Engineer: An isoleucine in a cysteine-rich loop marks this site on an Aerococcaceae ferredoxin. The target sequence is: MKFFVKTEKCIACGRCYLNYPDIFDSTDEGIAFVKETANEKDHTASRNVVYECPTRAIQMVEPDAQV

The starting antibody Fv, numbered sequentially along each chain, is: VH: QVQLVQSGAEVKKPGSSVKVSCKASGGSLLNRIVGWVRQAPGQGLEWVGSVYLLRDYINYARKFQGRVTITADKSSNIAYMELTSLRFEDTAVYYCARLRPRVSRSRKLKSKENEDVWGQGTTVTVSS VL: QSALTQPPSASGSPGQSVTISCTGTYNDPRGLIFVSWYQQHAGKVPKLMIFEVSRRASGVPDRFSGSKSGNTASLTVSGLQAEDEADYYCSSQSSENVGTVFGGGTKLTVL

Backbone model:
Amino acid sequence: MKFFVKTEKCIACGRCYLNYPDIFDSTDEGIAFVKETANEKDHTASRNVVYECPTRAIQMVEPDAQV
Amino acid sequence: QVQLVQSGAEVKKPGSSVKVSCKASGGSLLNRIVGWVRQAPGQGLEWVGSVYLLRDYINYARKFQGRVTITADKSSNIAYMELTSLRFEDTAVYYCARLRPRVSRSRKLKSKENEDVWGQGTTVTVSS
Amino acid sequence: QSALTQPPSASGSPGQSVTISCTGTYNDPRGLIFVSWYQQHAGKVPKLMIFEVSRRASGVPDRFSGSKSGNTASLTVSGLQAEDEADYYCSSQSSENVGTVFGGGTKLTVL
């Protein structure tokens, strides 16, 4: 399971990347994105970020298992 | 430099409505959270609602749900707050504020971007 | 929904340090989040002093510092000056949205 950010829904509120800096980073405009290193860590405590995002811009998706 | 200029003072009767404007110059309202905050005489600050115009996101404090409407004219860079069914306790100075951008701690903002910008306030007096 | 409790007043003499507390009733394991401090001189608009618990806004002198422990945030003003006499408000983010919850304010008097 990977996190994915629908950037068109992001309002630059900071909740994800200020509360979960190991998973999320931001652009200089505050638009959230998932860090490249986030896949290799246990994020059990961060699952609630899906519901904490005020616009529900953050989703958990199955990684693509095919080439 | 960003400045917010609000509409002038208003005197209203109970049961009526007021609409306060907030015009930005020197920067856009679209890509920042704009908050509305009020302060009754001799009282503290109270959040009313906020908007993020670029995404049409609006959120109201529970206390004001159903009586407040926040709108904007994106082309003119003006936000509005309308409060209906006015009561004596709605007498306050109403502020708009353009909040500083939030970014990851890994980002470095320019010094002028690390500040909130407040309008001068609009005094709304509800009296009979 | 959350309330932030501040002492109604605080005082100190020039050159001293004063700490203003801000305590939430909100039980988040991370404590208070997105704590900010605003200064308001009489008749003026509020000014952001501290954001994200401990970061100073532009132009704010080093004698203003912020910290937190659990659900209690603190603003410390060291080297008090007459110009520091003002009302100080803490704020935190609402758990339900991006809305702001303000404390009741603390009137700081410089003796």
């Amino acid at each position: 399971m990977k996190f994915f950010v629908k950037t068109e829904k992001c309002i630059a509120c900071g909740r994800c990347y200020l509360n979960y800096p190991d998973i999320f980073d931001s652009t200089d405009e505050g638009i959230a994105f998932v860090k490249e290193t986030a896949n290799e860590k246990d994020h059990t405590a961060s699952r609630n970020v899906v519901y904490e995002c005020p616009t529900r811009a953050i989703q958990m998706v199955e990684p693509d298992a095919q080439v | 430099q960003v400045q917010l200029v609000q509409s002038g003072a208003e005197v209203k009767k109970p049961g009526s409505s007021v609409k306060v404007s907030c015009k930005a110059s020197g920067g856009s309202l679209l890509n920042r959270i704009v908050g509305w905050v009020r302060q009754a005489p001799g009282q503290g600050l109270e959040w009313v609602g906020s908007v993020y115009l670029l995404r049409d996101y609006i959120n109201y404090a529970r206390k004001f749900q159903g009586r407040v409407t926040i709108t904007a004219d994106k082309s003119s860079n003006i936000a509005y707050m309308e409060l209906t069914s006015l009561r004596f306790e709605d007498t306050a100075v109403y502020y708009c504020a353009r909040l500083r951008p939030r970014v990851s701690r890994s980002r470095k903002l320019k010094s002028k971007e690390n500040e909130d910008v407040w309008g001068q306030g609009t005094t709304v007096t509800v009296s009979s | 929904q959350s309330a932030l409790t501040q002492p109604p007043s605080a005082s100190g003499s020039p050159g001293q340090s004063v700490t203003i507390s801000c305590t939430g009733t909100y039980n988040d394991p991370r404590g208070l989040i997105f704590v900010s401090w605003y200064q308001q001189h009489a008749g003026k608009v509020p000014k952001l002093m501290i954001f994200e618990v401990s970061r100073r806004a532009s132009g704010v002198p080093d004698r203003f510092s912020g910290s937190k422990s659990g659900n209690t945030a603190s603003l410390t003003v060291s080297g008090l000056q007459a110009e520091d006499e003002a009302d100080y408000y803490c704020s935190s983010q609402s758990s339900e949205n991006v809305g702001t919850v303000f404390g009741g304010g603390t009137k700081l008097t410089v003796l």

What kind of evidence is there?

Analyst: Every structure and binding effect here is computed, not measured.

Engineer: What does heavy Ile33→Thr do?

Analyst: This CDR-H1 isoleucine only grazes target Ile11 and Cys13, yet the mutant is a far poorer predicted binder. No reliable pose emerges. Such faint contacts hardly explain that, though a larger nonpolar side chain may support the neighboring loops.

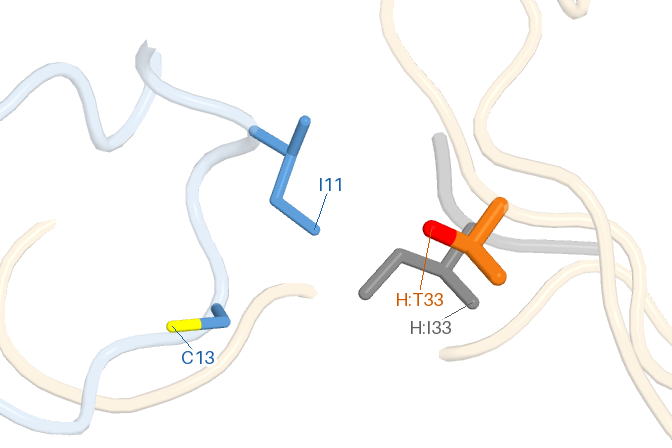
Heavy Ile33→Thr overlaid on the starting pose near target Ile11 and Cys13, with the old side chain gray, the new orange and the target blue. In every panel, a dashed line is a polar contact in that particular model; the text goes by what most predictions agree on, which may be fewer bonds.

Engineer: And heavy Tyr52→Phe/Ser104→Asp with light Glu52→Met?

Analyst: Heavy Tyr52 rests on target Ile11, and light Glu52 on Leu18. Heavy Ser104, in CDR-H3, nestles against target Tyr17 and hydrogen-bonds to Asp25 and Ser26. The modelled interaction gets much weaker. Heavy Phe52 adds target Ala12 and light Met52 only brushes Leu18, while heavy Asp104 loses steady contact and its neighbors release target Asp25. Repulsion between the aspartates is plausible, but not isolated.

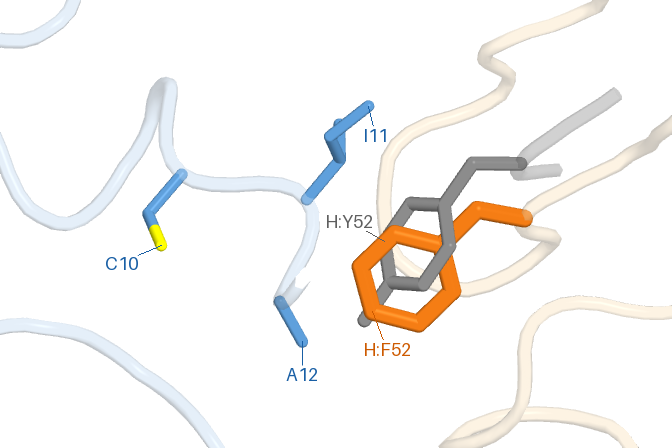
Heavy Tyr52→Phe beside target Cys10, Ile11 and Ala12.

Engineer: What about light Ile33→Asn?

Analyst: This CDR-L1 residue skims target Asn19. Predicted binding stays about level. The new amide hydrogen-bonds to Asn19, perhaps merely replacing bonds to water, so the starting design remains the current lead.

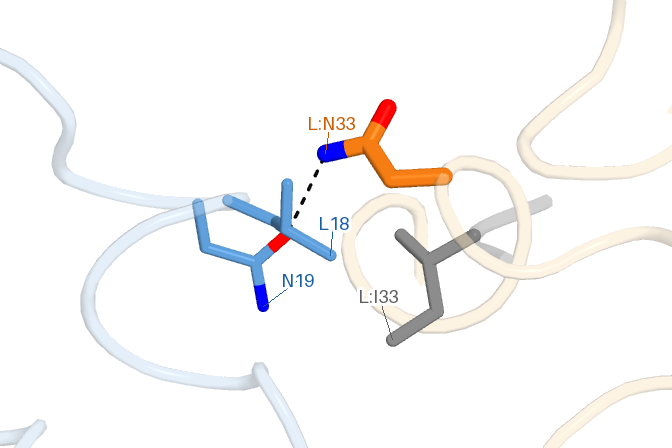
Light Ile33→Asn beside target Leu18 and Asn19.

Engineer: How does heavy Pro101→Asn fare?

Analyst: The proline has no lasting target contact. The mutant is predicted to bind far more weakly, and its placement is uncertain. Proline restricts the backbone, so it may hold CDR-H3 in shape.

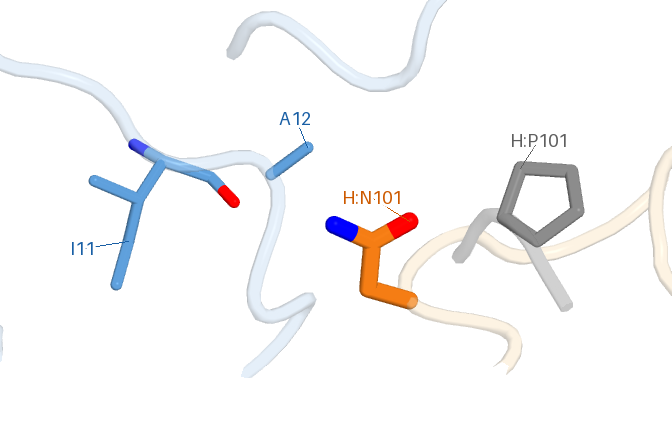
Heavy Pro101→Asn overlaid on the starting pose near target Ile11 and Ala12.

Engineer: And heavy Tyr57→Lys?

Analyst: The CDR-H2 ring lies against target Ile11 and Thr55. With lysine, the design is expected to be a much weaker binder and has no dependable pose. A flexible, charged chain probably covers this patch poorly.

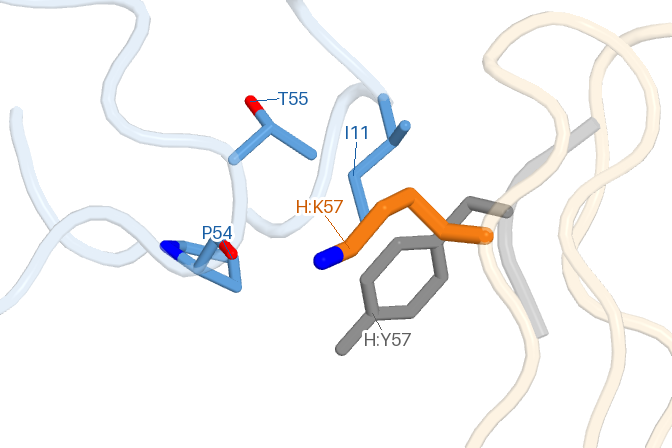
Heavy Tyr57→Lys overlaid on the starting pose near target Ile11, Pro54 and Thr55.

Engineer: What happens with light Val98→Asp?

Analyst: This CDR-L3 valine sits against target Ile11 and Pro54. The modelled interaction gets far weaker, with no clear docking position. Burying a carboxylate against nonpolar side chains is likely costly.

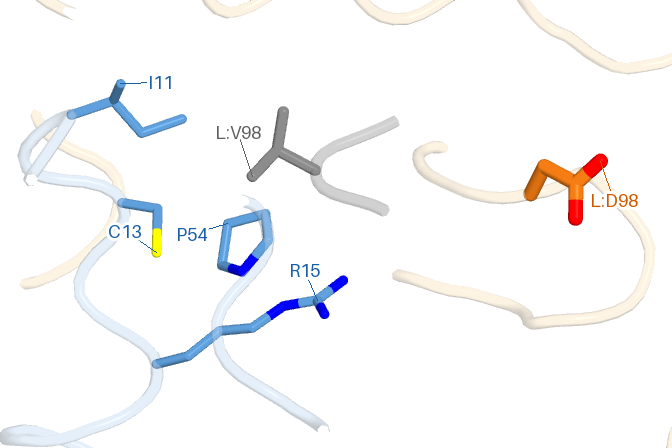
Light Val98→Asp overlaid on the starting pose near target Ile11, Cys13, Arg15 and Pro54.

Engineer: And heavy Ser104→Ile alone?

Analyst: That replaces the serine tucked among target Tyr17, Asp25 and Ser26. The result is a much poorer predicted binder, without a trustworthy pose. Isoleucine lacks the hydroxyl for Asp25 and may crowd the spot.

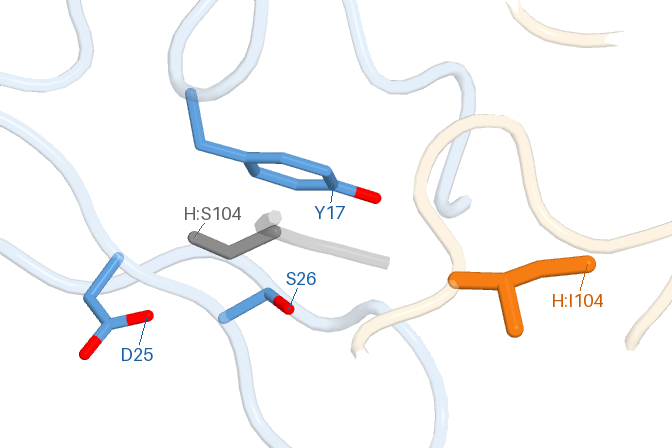
Heavy Ser104→Ile overlaid on the starting pose near target Tyr17, Asp25 and Ser26.

Engineer: What about heavy Arg55→Leu/Arg102→Tyr/Arg107→Thr?

Analyst: Heavy Arg55 hydrogen-bonds to the target backbone at Thr7, Glu8 and Cys10. Heavy Arg102 bonds to target Cys13 and Tyr17, and heavy Arg107 forms salt bridges with Asp25 and Asp28. The mutant is predicted to bind more tightly and becomes the current lead.

Heavy Leu55 leans on target Lys9. Heavy Tyr102 lies along target Cys13, Gly14 and Tyr17, pairing backbones with Ala12, while heavy Thr107 hydrogen-bonds to target Asp25 and Ser26. Heavy Pro101 and Asn114 also reach target Glu29 and Asp28, respectively. Closer packing may outweigh the lost salt bridges, but no single mutation can take the credit.

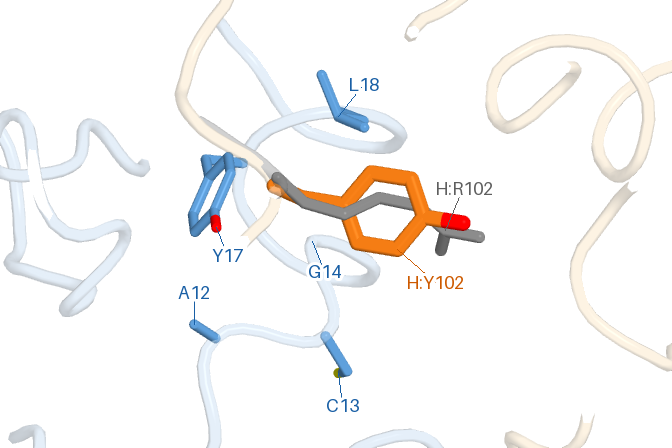
Heavy Arg102→Tyr beside target Ala12, Cys13, Gly14, Tyr17 and Leu18.

Engineer: From there, what does heavy Leu55→Phe/Asn114→Gly with light Val98→Asp do?

Analyst: Heavy Leu55 touches target Lys9, heavy Asn114 bonds to the Asp28 backbone, and light Val98 now meets Cys13, Arg15 and Pro54. The modelled interaction gets much weaker, and no convincing pose appears. Light Asp98 could suffice, given its earlier effect, leaving the heavy mutations unjudged.

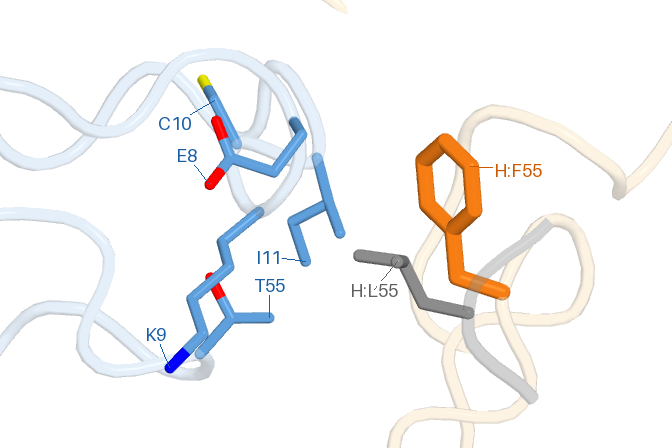
Heavy Leu55→Phe beside target Glu8, Lys9, Cys10, Ile11 and Thr55.

Engineer: And heavy Thr107→Ser?

Analyst: The threonine bonds to target Asp25 and Ser26 and rests on Asp28. Serine makes a poorer predicted binder, trading those contacts for a hydrogen bond to Asp28. Threonine's methyl may help aim the hydroxyl.

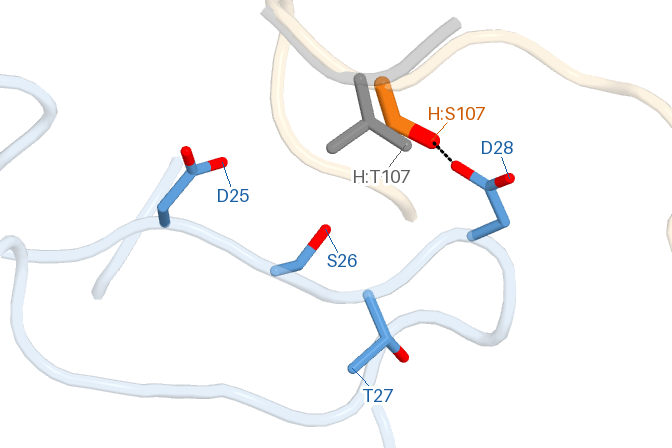
Heavy Thr107→Ser beside target Asp25, Ser26, Thr27 and Asp28.

Engineer: How about heavy Ser104→Tyr?

Analyst: The serine still engages target Tyr17, Asp25 and Ser26. This mutant is expected to be a far weaker binder. The ring reaches target Tyr17 and Pro21, but the Asp25 bond goes, and heavy Tyr102 loses contacts around target Ala12, Gly14 and Tyr17. The extra bulk probably displaces the loop.

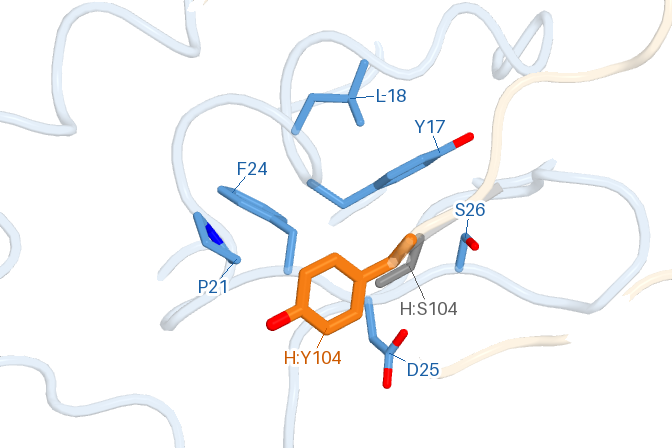
Heavy Ser104→Tyr beside target Tyr17, Leu18, Pro21, Phe24, Asp25 and Ser26.

Engineer: What does light Ser94→Glu do?

Analyst: This CDR-L3 serine bonds to target Arg15 through its backbone. The modelled interaction gets stronger, making this the current lead. Glutamate keeps the same bond and adds none, so contacts don't explain the gain. Longer-range attraction to Arg15 is one possibility.

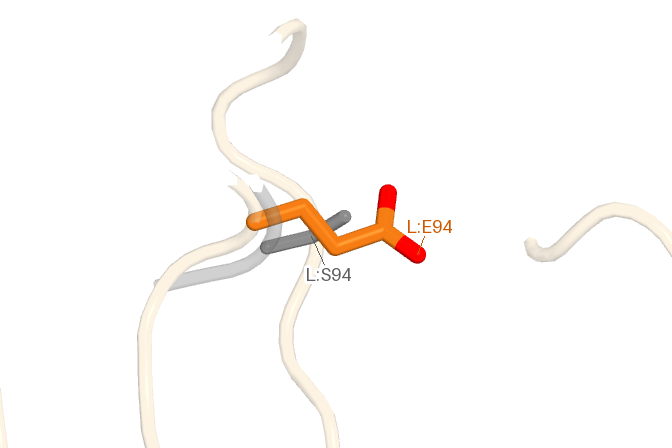
Light Ser94→Glu, with no target residue near enough to draw.

Engineer: And light Gly31→Tyr/Glu96→Asp/Val98→Ala?

Analyst: Light Gly31 has no stable contact, light Glu96 grazes target Arg15, and light Val98 touches Pro54. The mutant is predicted to bind much more weakly. Those contacts look unchanged, and heavy Lys110 gains a salt bridge to target Asp28, but heavy Thr107 lets go of Asp25 and light Ile33 of Asn19. Reduced packing or a distorted CDR-L1 might be responsible.

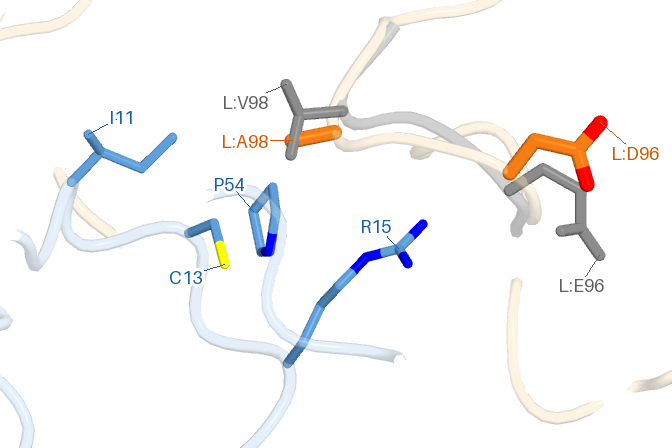
Light Val98→Ala/Glu96→Asp beside target Ile11, Cys13, Arg15 and Pro54.

Engineer: What about heavy Ile33→Met/Arg105→Pro with light Glu96→Asp?

Analyst: The original residues only brush target Ile11, Leu18 and Arg15, respectively. Predicted binding is essentially unchanged, and the current lead stays. Heavy Pro105 settles against target Leu18, while the other contacts remain faint. Methionine may preserve nonpolar bulk that threonine lacks at heavy position 33.

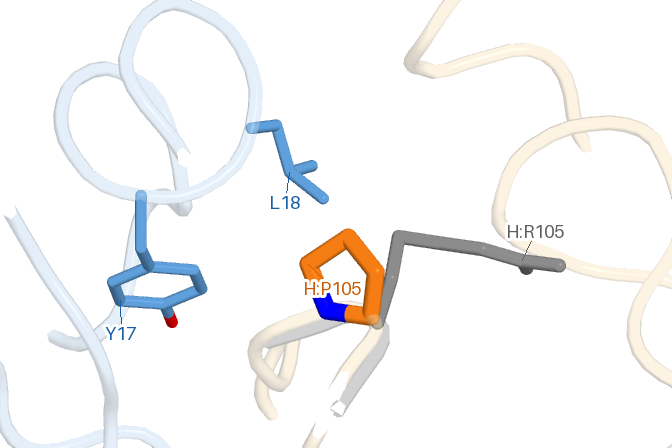
Heavy Arg105→Pro beside target Tyr17 and Leu18.

Engineer: And light Glu96→Arg?

Analyst: The glutamate lies at the fringe of target Arg15. Reversing its charge gives a poorer predicted binder. The contact stays marginal, light Arg30 gains a bond to target Tyr20, and heavy Thr107 loses its bond to Asp25. Repulsion from Arg15 would fit, since aspartate seems tolerated.

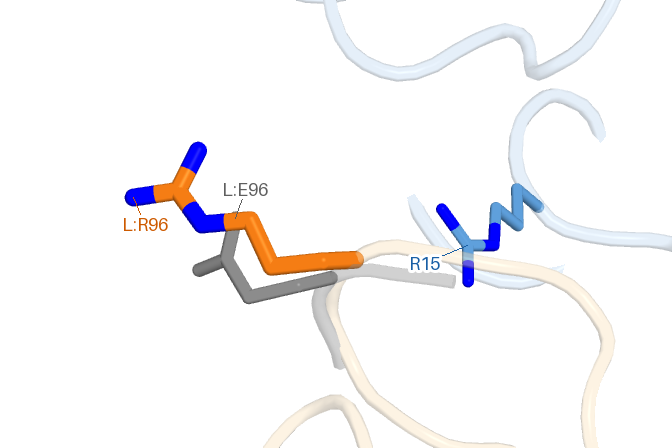
Light Glu96→Arg beside target Arg15.

Engineer: How does heavy Tyr57→Trp/Arg105→Val/Thr107→Leu fare?

Analyst: Heavy Tyr57 covers target Ile11, Pro54 and Thr55, heavy Arg105 skims Leu18, and heavy Thr107 bonds to Asp25 and Ser26. The mutant is expected to be a much weaker binder, with its pose unresolved. Leucine cannot supply the hydroxyl bonds and tryptophan may be too large, but their effects are inseparable here.

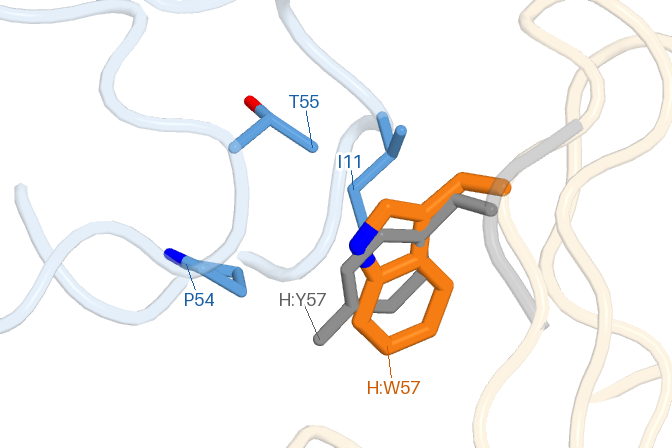
Heavy Tyr57→Trp beside target Ile11, Pro54 and Thr55.

Engineer: Which design comes out best overall?

Analyst: The one carrying heavy Arg55→Leu/Arg102→Tyr/Arg107→Thr and light Ser94→Glu. It is a far better predicted binder than the start, though confidence in its interface is moderate. Its sequence is: VH: QVQLVQSGAEVKKPGSSVKVSCKASGGSLLNRIVGWVRQAPGQGLEWVGSVYLLLDYINYARKFQGRVTITADKSSNIAYMELTSLRFEDTAVYYCARLRPYVSRSTKLKSKENEDVWGQGTTVTVSS VL: QSALTQPPSASGSPGQSVTISCTGTYNDPRGLIFVSWYQQHAGKVPKLMIFEVSRRASGVPDRFSGSKSGNTASLTVSGLQAEDEADYYCSSQESENVGTVFGGGTKLTVL

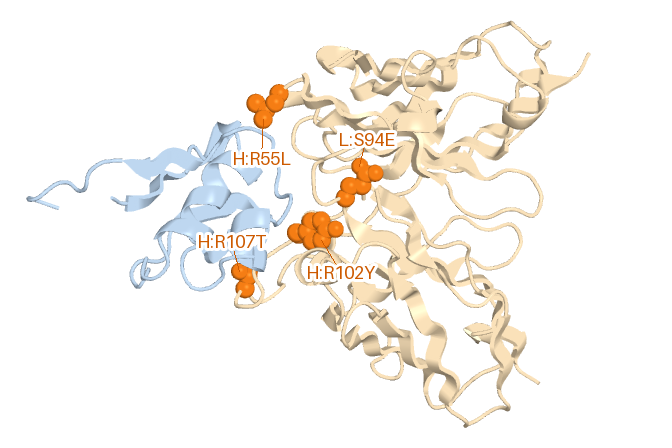
The final complex, with the target pale blue, the binder pale orange and side chains differing from the start as orange spheres.

Engineer: So what does this target want?

Analyst: The predictions favor aromatic or nonpolar cover for target Ile11 and Pro54, supplied by heavy Tyr52, heavy Tyr57 and light Val98. At target Asp25 and Ser26, they favor compact hydroxyl side chains, specifically heavy Ser104 and Thr107. Heavy Tyr102 and light Phe34 lay rings around target Gly14 and Leu18, although neither is tested alone. CDR-L3 holds target Arg15 through light Gln93 and backbone bonds, with acidic residues preferred at light 94 and 96.

The predictions argue against charge at heavy 57 or light 98, bulk at heavy 104, and arginine at light 96. They also favor keeping heavy Pro101 and a sizeable nonpolar residue at heavy 33, however little those touch the target.